Interviewer: The target is ribonuclease P/MRP protein subunit POP5 from Allomyces macrogynus.

Target sequence: MVRYKYRYLVFSVSYGDDHAAIDPDVTASVMDRRIRATAEIHFGPHGLGLMQSNLGVKYFSGFTGIGIVRVARDHYRMLWATLTFLNAINNRRCRIVVLHCSGTIRKAQQAALEHDRVMLKVALHHMEAKGKGGPAAEKMLAKIGDENAALIQTCEMG

Starting binder: QIKFSPDMSDEEFRKFMYQEYEKNLLDDPYVSLIELKAILRLYIELLKEFGDEEAIERFKELMKKIKEKHPEYYEDLLEEFESDEAVKEILNE

Backbone model:
Amino acid sequence: MVRYKYRYLVFSVSYGDDHAAIDPDVTASVMDRRIRATAEIHFGPHGLGLMQSNLGVKYFSGFTGIGIVRVARDHYRMLWATLTFLNAINNRRCRIVVLHCSGTIRKAQQAALEHDRVMLKVALHHMEAKGKGGPAAEKMLAKIGDENAALIQTCEMG
Amino acid sequence: QIKFSPDMSDEEFRKFMYQEYEKNLLDDPYVSLIELKAILRLYIELLKEFGDEEAIERFKELMKKIKEKHPEYYEDLLEEFESDEAVKEILNE
């Protein structure tokens, strides 16, 4: 009997030795392609083929490194391992940590909103430490946060 | 060493993930406080969602290793998780 239920993995991407999260050149589309390529490298065309029809990045922000990816329930372990093995995007060394695993998009959206907000606070503190803080920085990050929240909340509707 | 297999049971997979997270993160001198918080929280979620009693022992072992390898983060992590009643029950069993 085949069940068409999903798992949603919420994940965080960081880059380099300082584990910075910001890379605006990494879009949801870039992340989706990199995940599929990594799965094929480690599990072959057969492994990717098992995941492929239900696999999709539902949300990703290059400003926070937070993403949501969906896969069929029976294959969430292979997706999770794929994210763990993924170590470079655009020739830039990275690390991906899974933050949350759920069977419903609603729980994944809640987890993504929480972590996205945390990462924006971290980004502000980093800007303040480098003398780049202040009201303009706070306003810019708040705008990014509002835009990300809207995307997270609509990722299954579009 | 547990190797990944696509046909692993959920239990075998969780043991594989404990091995990989603990190995890959604890041995990295540049691991961040955010990453360590996320893994500790994930172990709590694995206990809650799957009833994975091993997650309790792994949480305790991870905190012990963090105290040894990353003492700069230990007090912050301890304060965060001691304020959570569900985590306090786990730590005090």

Designer: Every structure and binding effect here is computed, not measured.

Interviewer: What would you expect F13→L/I39→L/E45→R to do to binding strength?

Designer: Probably weaken it greatly, so the starting binder remains our template, the best design so far. Its F13, in helix 1, rests against the target's R77 and W80. In helix 2, I39 meets target V97 and E45 hydrogen-bonds to target H100. The mutant has no reliable placement on the target. Losing the aromatic ring, reshaping I39 or reversing the charge could each be responsible.

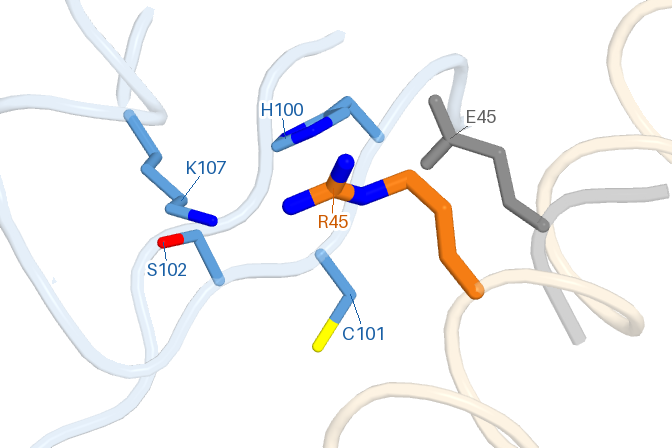
E45→R near target H100 and K107, with the old side chain in gray, the new in orange and target residues in blue. Dashes in these pictures mark polar contacts in a single prediction; a bond that most other predictions lack is treated as absent in the text.

Interviewer: Is predicted binding worse or better with F13→Y/N24→L?

Designer: Much worse, and the template stays. Tyrosine keeps the ring but adds a hydroxyl, which may fit poorly by the target's R77 and W80. The binder's N24, also in helix 1, only grazes target T84 and R95. With no dependable model of the mutant complex, I can't separate the edits.

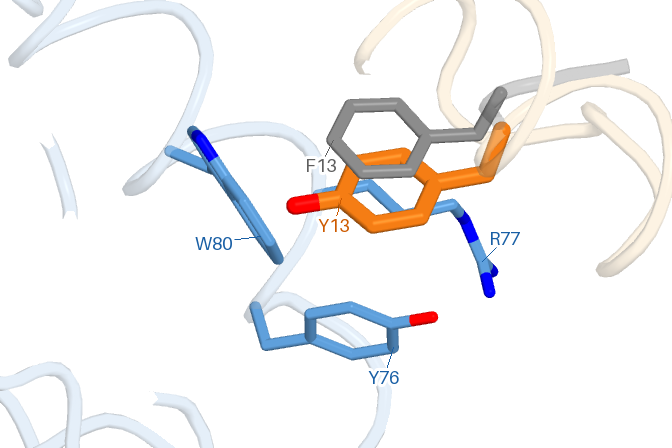
F13→Y laid onto the template's pose, beside target Y76, R77 and W80.

Interviewer: How would F13→Q/E49→V change engagement with the target?

Designer: It is predicted to weaken engagement sharply, leaving the binding position uncertain, so we keep neither edit. The binder's E49, in helix 2, has no stable target contact to lose. That makes F13→Q the likelier cause, since a polar amide is a poor substitute for a ring against tryptophan.

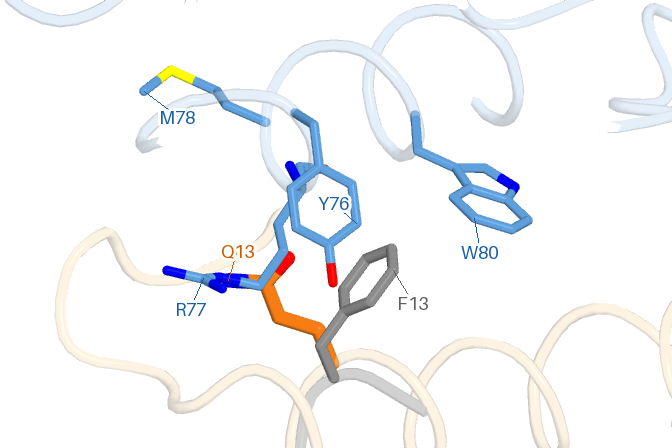
F13→Q laid onto the template's pose, with target R77, M78 and W80.

Interviewer: How does D28→V/I34→G compare with the template in affinity?

Designer: It falls short in the prediction, finds no convincing pose and is set aside. The binder's loop residue D28 forms a salt bridge with target R95, which valine cannot do. Its I34, in helix 2, lies against target M119 and V122. Glycine removes that side chain and may loosen the helix too.

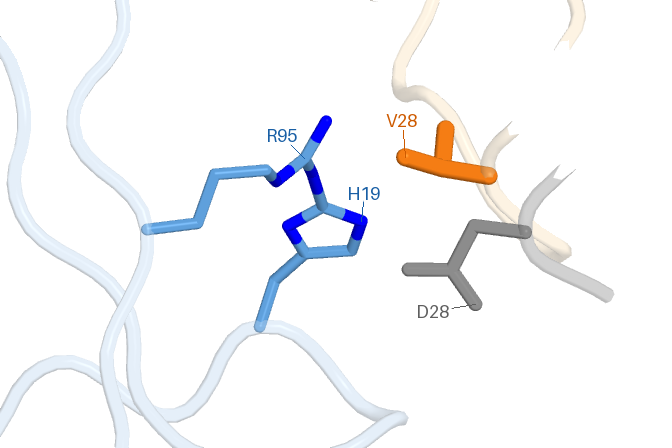
D28→V near target H19 and R95.

Interviewer: What should M17→R/E49→Q do to binding?

Designer: Probably weaken it, so the template is unchanged. The binder's M17, in helix 1, sits against target W80, while E49 makes no lasting contact. The mutant's placement is unreliable, but I suspect arginine brings an unwelcome charge to a hydrophobic contact.

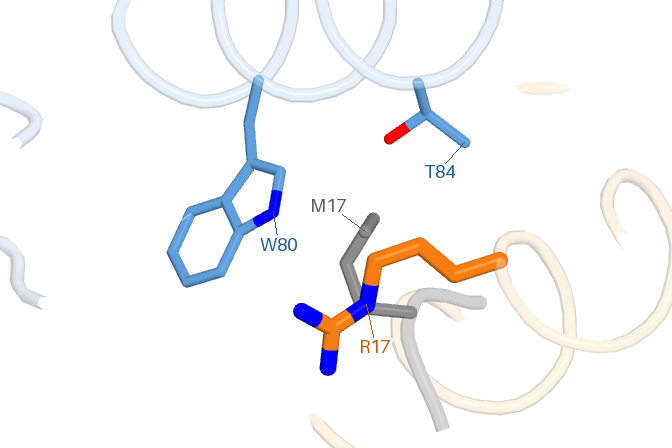
M17→R beside target W80 and T84.

Interviewer: Is binding better or worse with M8→R/F13→H?

Designer: Far worse as modelled, with no trustworthy pose, and we drop both. The binder's loop residue M8 hydrogen-bonds to target R77 through its backbone. Arginine could keep that bond, but brings like charges together. Histidine is smaller and more polar than F13. Every F13 replacement has now fared badly, which suggests phenylalanine matters, though each came with other edits.

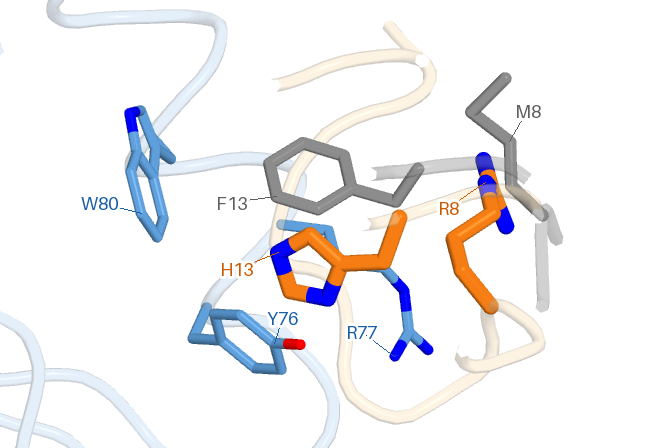
M8→R/F13→H laid onto the template's pose, near target Y76, R77 and W80.

Interviewer: How would F16→M/S32→N alter engagement?

Designer: It greatly strengthens predicted engagement, and this mutant becomes the template. In helix 1, the binder's F16 leans on target F85, a contact methionine gives up. Loop residue S32 has no steady partner, whereas asparagine brushes target S14, H19 and M119.

The pose also shifts. Binder I2 reaches target T84 and F85, and binder Y21 reaches V97, while binder I34 leaves V122. The gain may come from this reseating, but I can't assign it to either edit.

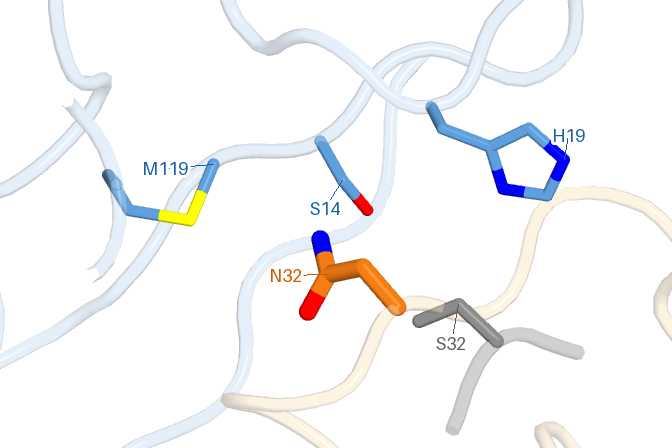
S32→N with target S14, H19 and M119.

Interviewer: Where does Y30→F/E35→D stand against the new template in affinity?

Designer: Below it, by prediction, so neither carries forward. The binder's loop residue Y30 lies along target G16, D17, D18 and H19, but phenylalanine retains only G16. In helix 2, aspartate preserves E35's hydrogen bond to target S14 and salt bridge with R95, yet loses its contact with V97. Other binder contacts with target V97, L99 and H115 go too. The hydroxyl may suit that polar loop, and glutamate's extra length may help packing.

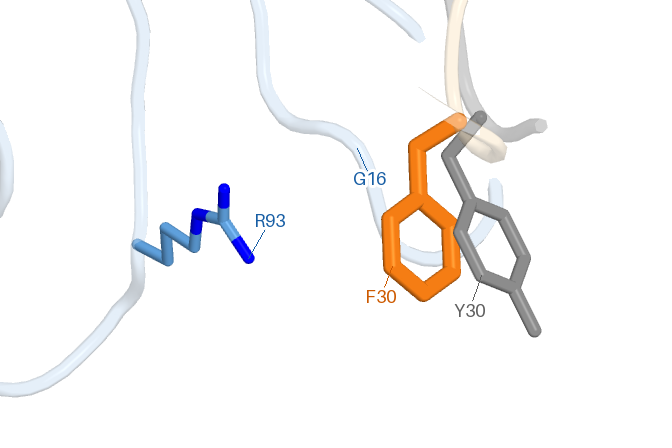
Y30→F near target G16 and R93, with the old binder laid onto the new pose.

Interviewer: What do you expect from M8→Q/D10→W?

Designer: Probably much weaker binding, so the template holds. The binder's D10, in helix 1, touches and hydrogen-bonds to target Y76. Tryptophan replaces a small acid with a bulky ring, which might crowd that spot. Glutamine could in principle retain M8's backbone bond to target R77, but the mutant's pose is too uncertain to tell.

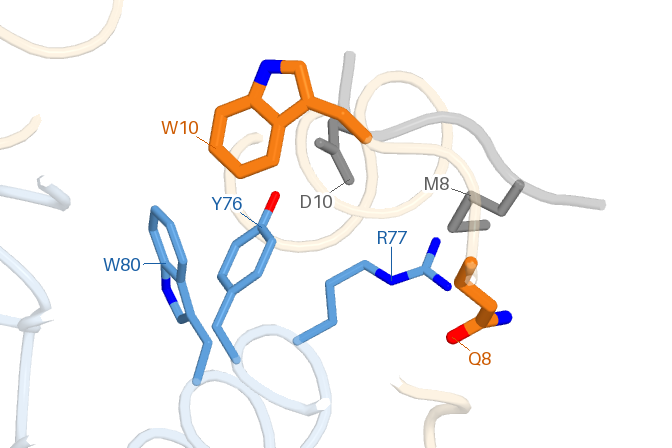
M8→Q/D10→W laid onto the template's pose, by target Y76, R77 and W80.

Interviewer: Is binding worse or better with D10→E/I34→V/K37→L?

Designer: Better, in the prediction, and all three enter the template. The longer E10 stays against target Y76, trading the hydrogen bond for a salt bridge with target R7. V34 keeps isoleucine's hydrophobic seat among target L99, H115, V118 and M119. Nearby in helix 2, L37 skims target H115 as well as the V118 that lysine grazes.

Elsewhere, binder F13 meets target Y76 and binder E80 pairs with target K121, although binder R14 comes close to the like-charged R7. The new salt bridges plausibly help, but no edit is isolated.

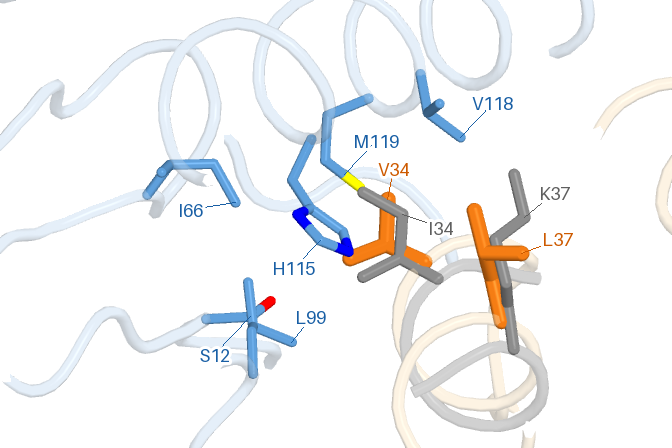
I34→V/K37→L among target L99, H115, V118 and M119.

Interviewer: How would V34→I/A38→E affect engagement?

Designer: It weakens modelled engagement, and we keep the template. Restored isoleucine touches target M119 and V122 but leaves L99, H115 and V118. In helix 2, the binder's A38 rests on target L99. Glutamate keeps that contact and adds a hydrogen bond to target S12, but binder E10 loses its salt bridge and Y21 its bond to target T84. Extra bulk may displace the helix, or the charge may sit badly beside leucine.

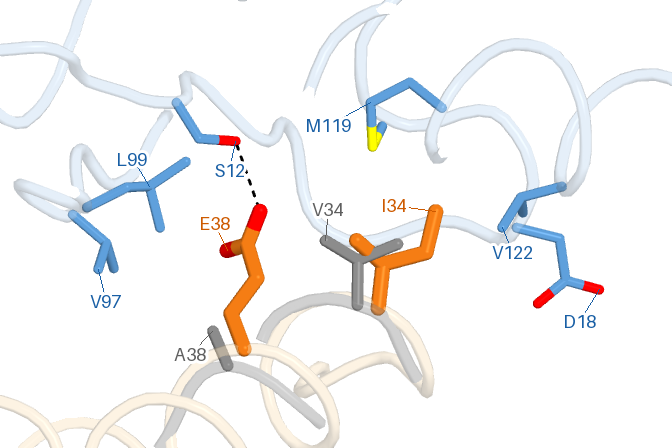
V34→I/A38→E near target S12, L99, M119 and V122, with the old binder laid onto the new pose.

Interviewer: How does the affinity of M17→I/N24→M compare?

Designer: It is predicted to outperform the template, and replaces it. I17 keeps methionine's contact with target W80 but gives up T84. The binder's N24 has no steady partner here, while M24 settles against target R95, perhaps using the nonpolar stem of that arginine. Binder L42 also meets W80, and E10 swaps its salt bridge with target R7 for a hydrogen bond to Y76. Some contacts are lost, including binder Y21's bond to T84, and either edit could supply the net gain.

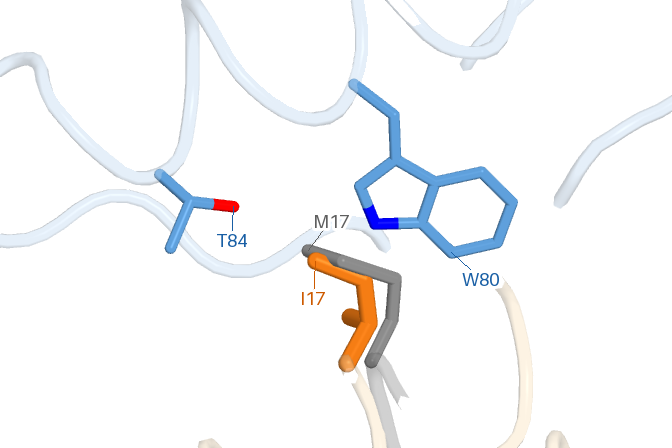
M17→I beside target W80 and T84.

Interviewer: What would M16→F/Y73→E do to binding strength?

Designer: Probably strengthen it, and we carry both forward. The binder's M16 has no stable contact, and phenylalanine recovers the ring contact with target F85. In helix 4, Y73 only brushes target H19, and glutamate makes no steady contact. Binder F4 gains target A81, E10 pairs with target R77 and R14 bonds to target Y76, while binder I2 lets go of T84 and F85.

The restored ring is the more obvious explanation. It also hints that the earlier gain from F16→M/S32→N owed more to asparagine, though neither is tested alone.

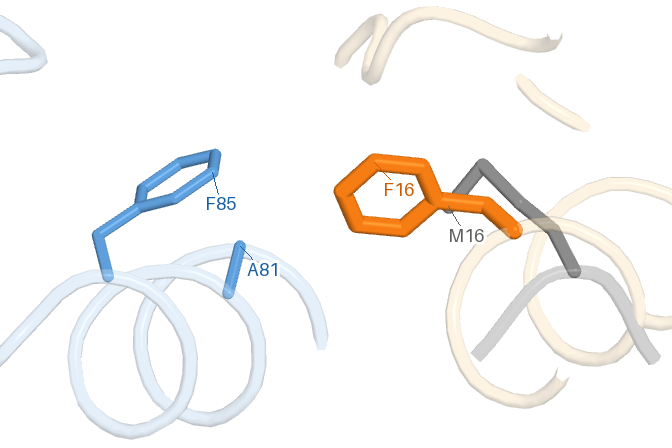
M16→F next to target A81 and F85.

Interviewer: Is binding better or worse with E20→K/L33→I?

Designer: Much worse by prediction, so the template stands. In helix 1, lysine touches target T84 just as E20 does. In helix 2, L33 sits against target V118, whereas isoleucine only skims V118 and V122. Binder R14 loses its bond to target Y76, and D28 and A38 lose packing against target R95 and V97. Reversed charge or altered branching may unsettle the fit, though these local changes don't fully explain so large a drop.

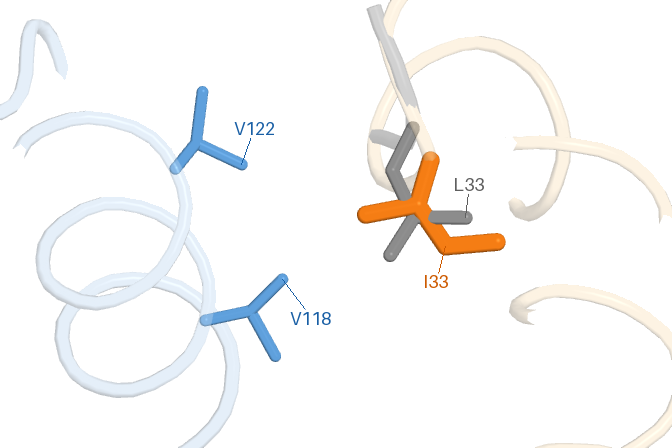
L33→I beside target V118 and V122.

Interviewer: How would I17→L/I56→V change engagement?

Designer: It leaves predicted engagement about the same, and the template is retained. Leucine meets target W80 as isoleucine does, and binder position 56, in helix 3, has no steady target contact either way. Position 17 seems to tolerate similar hydrophobic shapes.

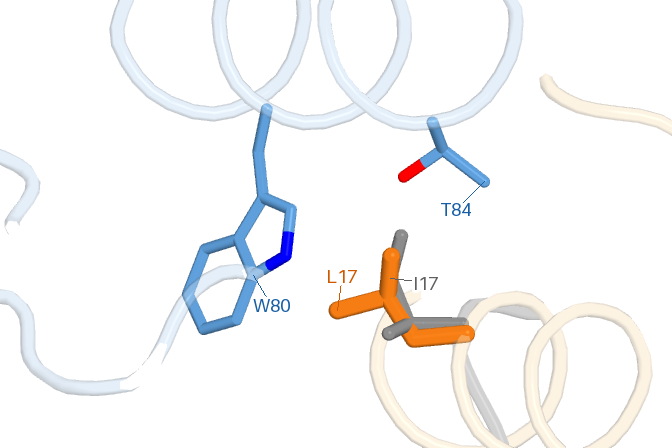
I17→L with target W80 and T84.

Interviewer: How does I17→L/R41→E compare with the template in affinity?

Designer: It falls far short in the prediction and is not kept. L17 again meets target W80. The binder's R41, in helix 2, hydrogen-bonds to target H115, but the shorter, oppositely charged glutamate finds no partner. Binder R14's bond to target Y76 and D28's packing against target R95 also go. Since I17→L appears harmless in the previous mutant, R41→E is the likely cause.

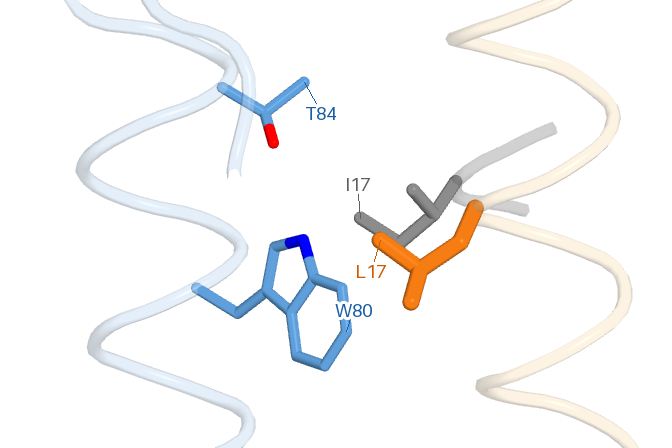
I17→L near target W80 and T84.

Interviewer: Which design is best overall?

Designer: The template, carrying D10→E/M17→I/N24→M/S32→N/I34→V/K37→L/Y73→E. It is predicted to bind far better than the start, with a confidently modelled interface.

Final binder: QIKFSPDMSEEEFRKFIYQEYEKMLLDDPYVNLVELLAILRLYIELLKEFGDEEAIERFKELMKKIKEKHPEEYEDLLEEFESDEAVKEILNE

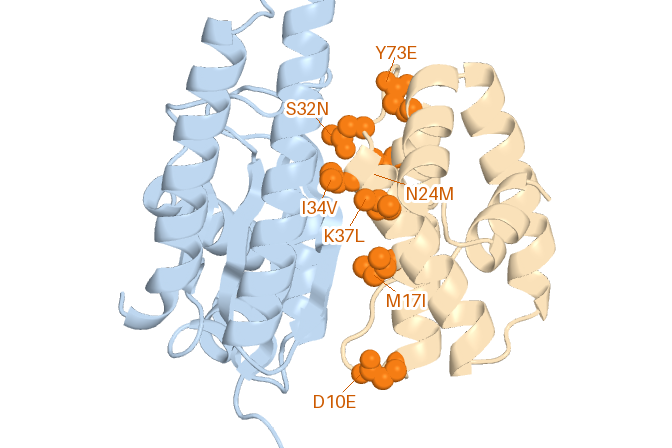
The final complex, with the target in pale blue, the binder in pale orange and side chains that differ from the start as orange spheres.

Interviewer: What does this target want from a binder?

Designer: The predictions favor hydrophobic cover for the target helix bearing R77, W80, A81 and F85, supplied by phenylalanines at binder positions 4, 13 and 16 and an aliphatic residue at 17. Binder Y21 hydrogen-bonds to target W80 and the backbone of V98, while M24 covers R95 and V97. Binder L33, V34 and a small A38 fit against target V118, M119 and V97.

Around these, the predictions favor acids at binder position 10 for target R77 and at 28 and 35 for target R95, plus Y30 along the target's polar loop, N32 nearby and R41 for target H115. They argue against replacing F13, putting charge at 17 or 38, adding a bulky ring at 10, stripping the side chain from 34, combining E20→K with L33→I, or reversing the charge at 41. Because the edits come in groups, these preferences remain inferences.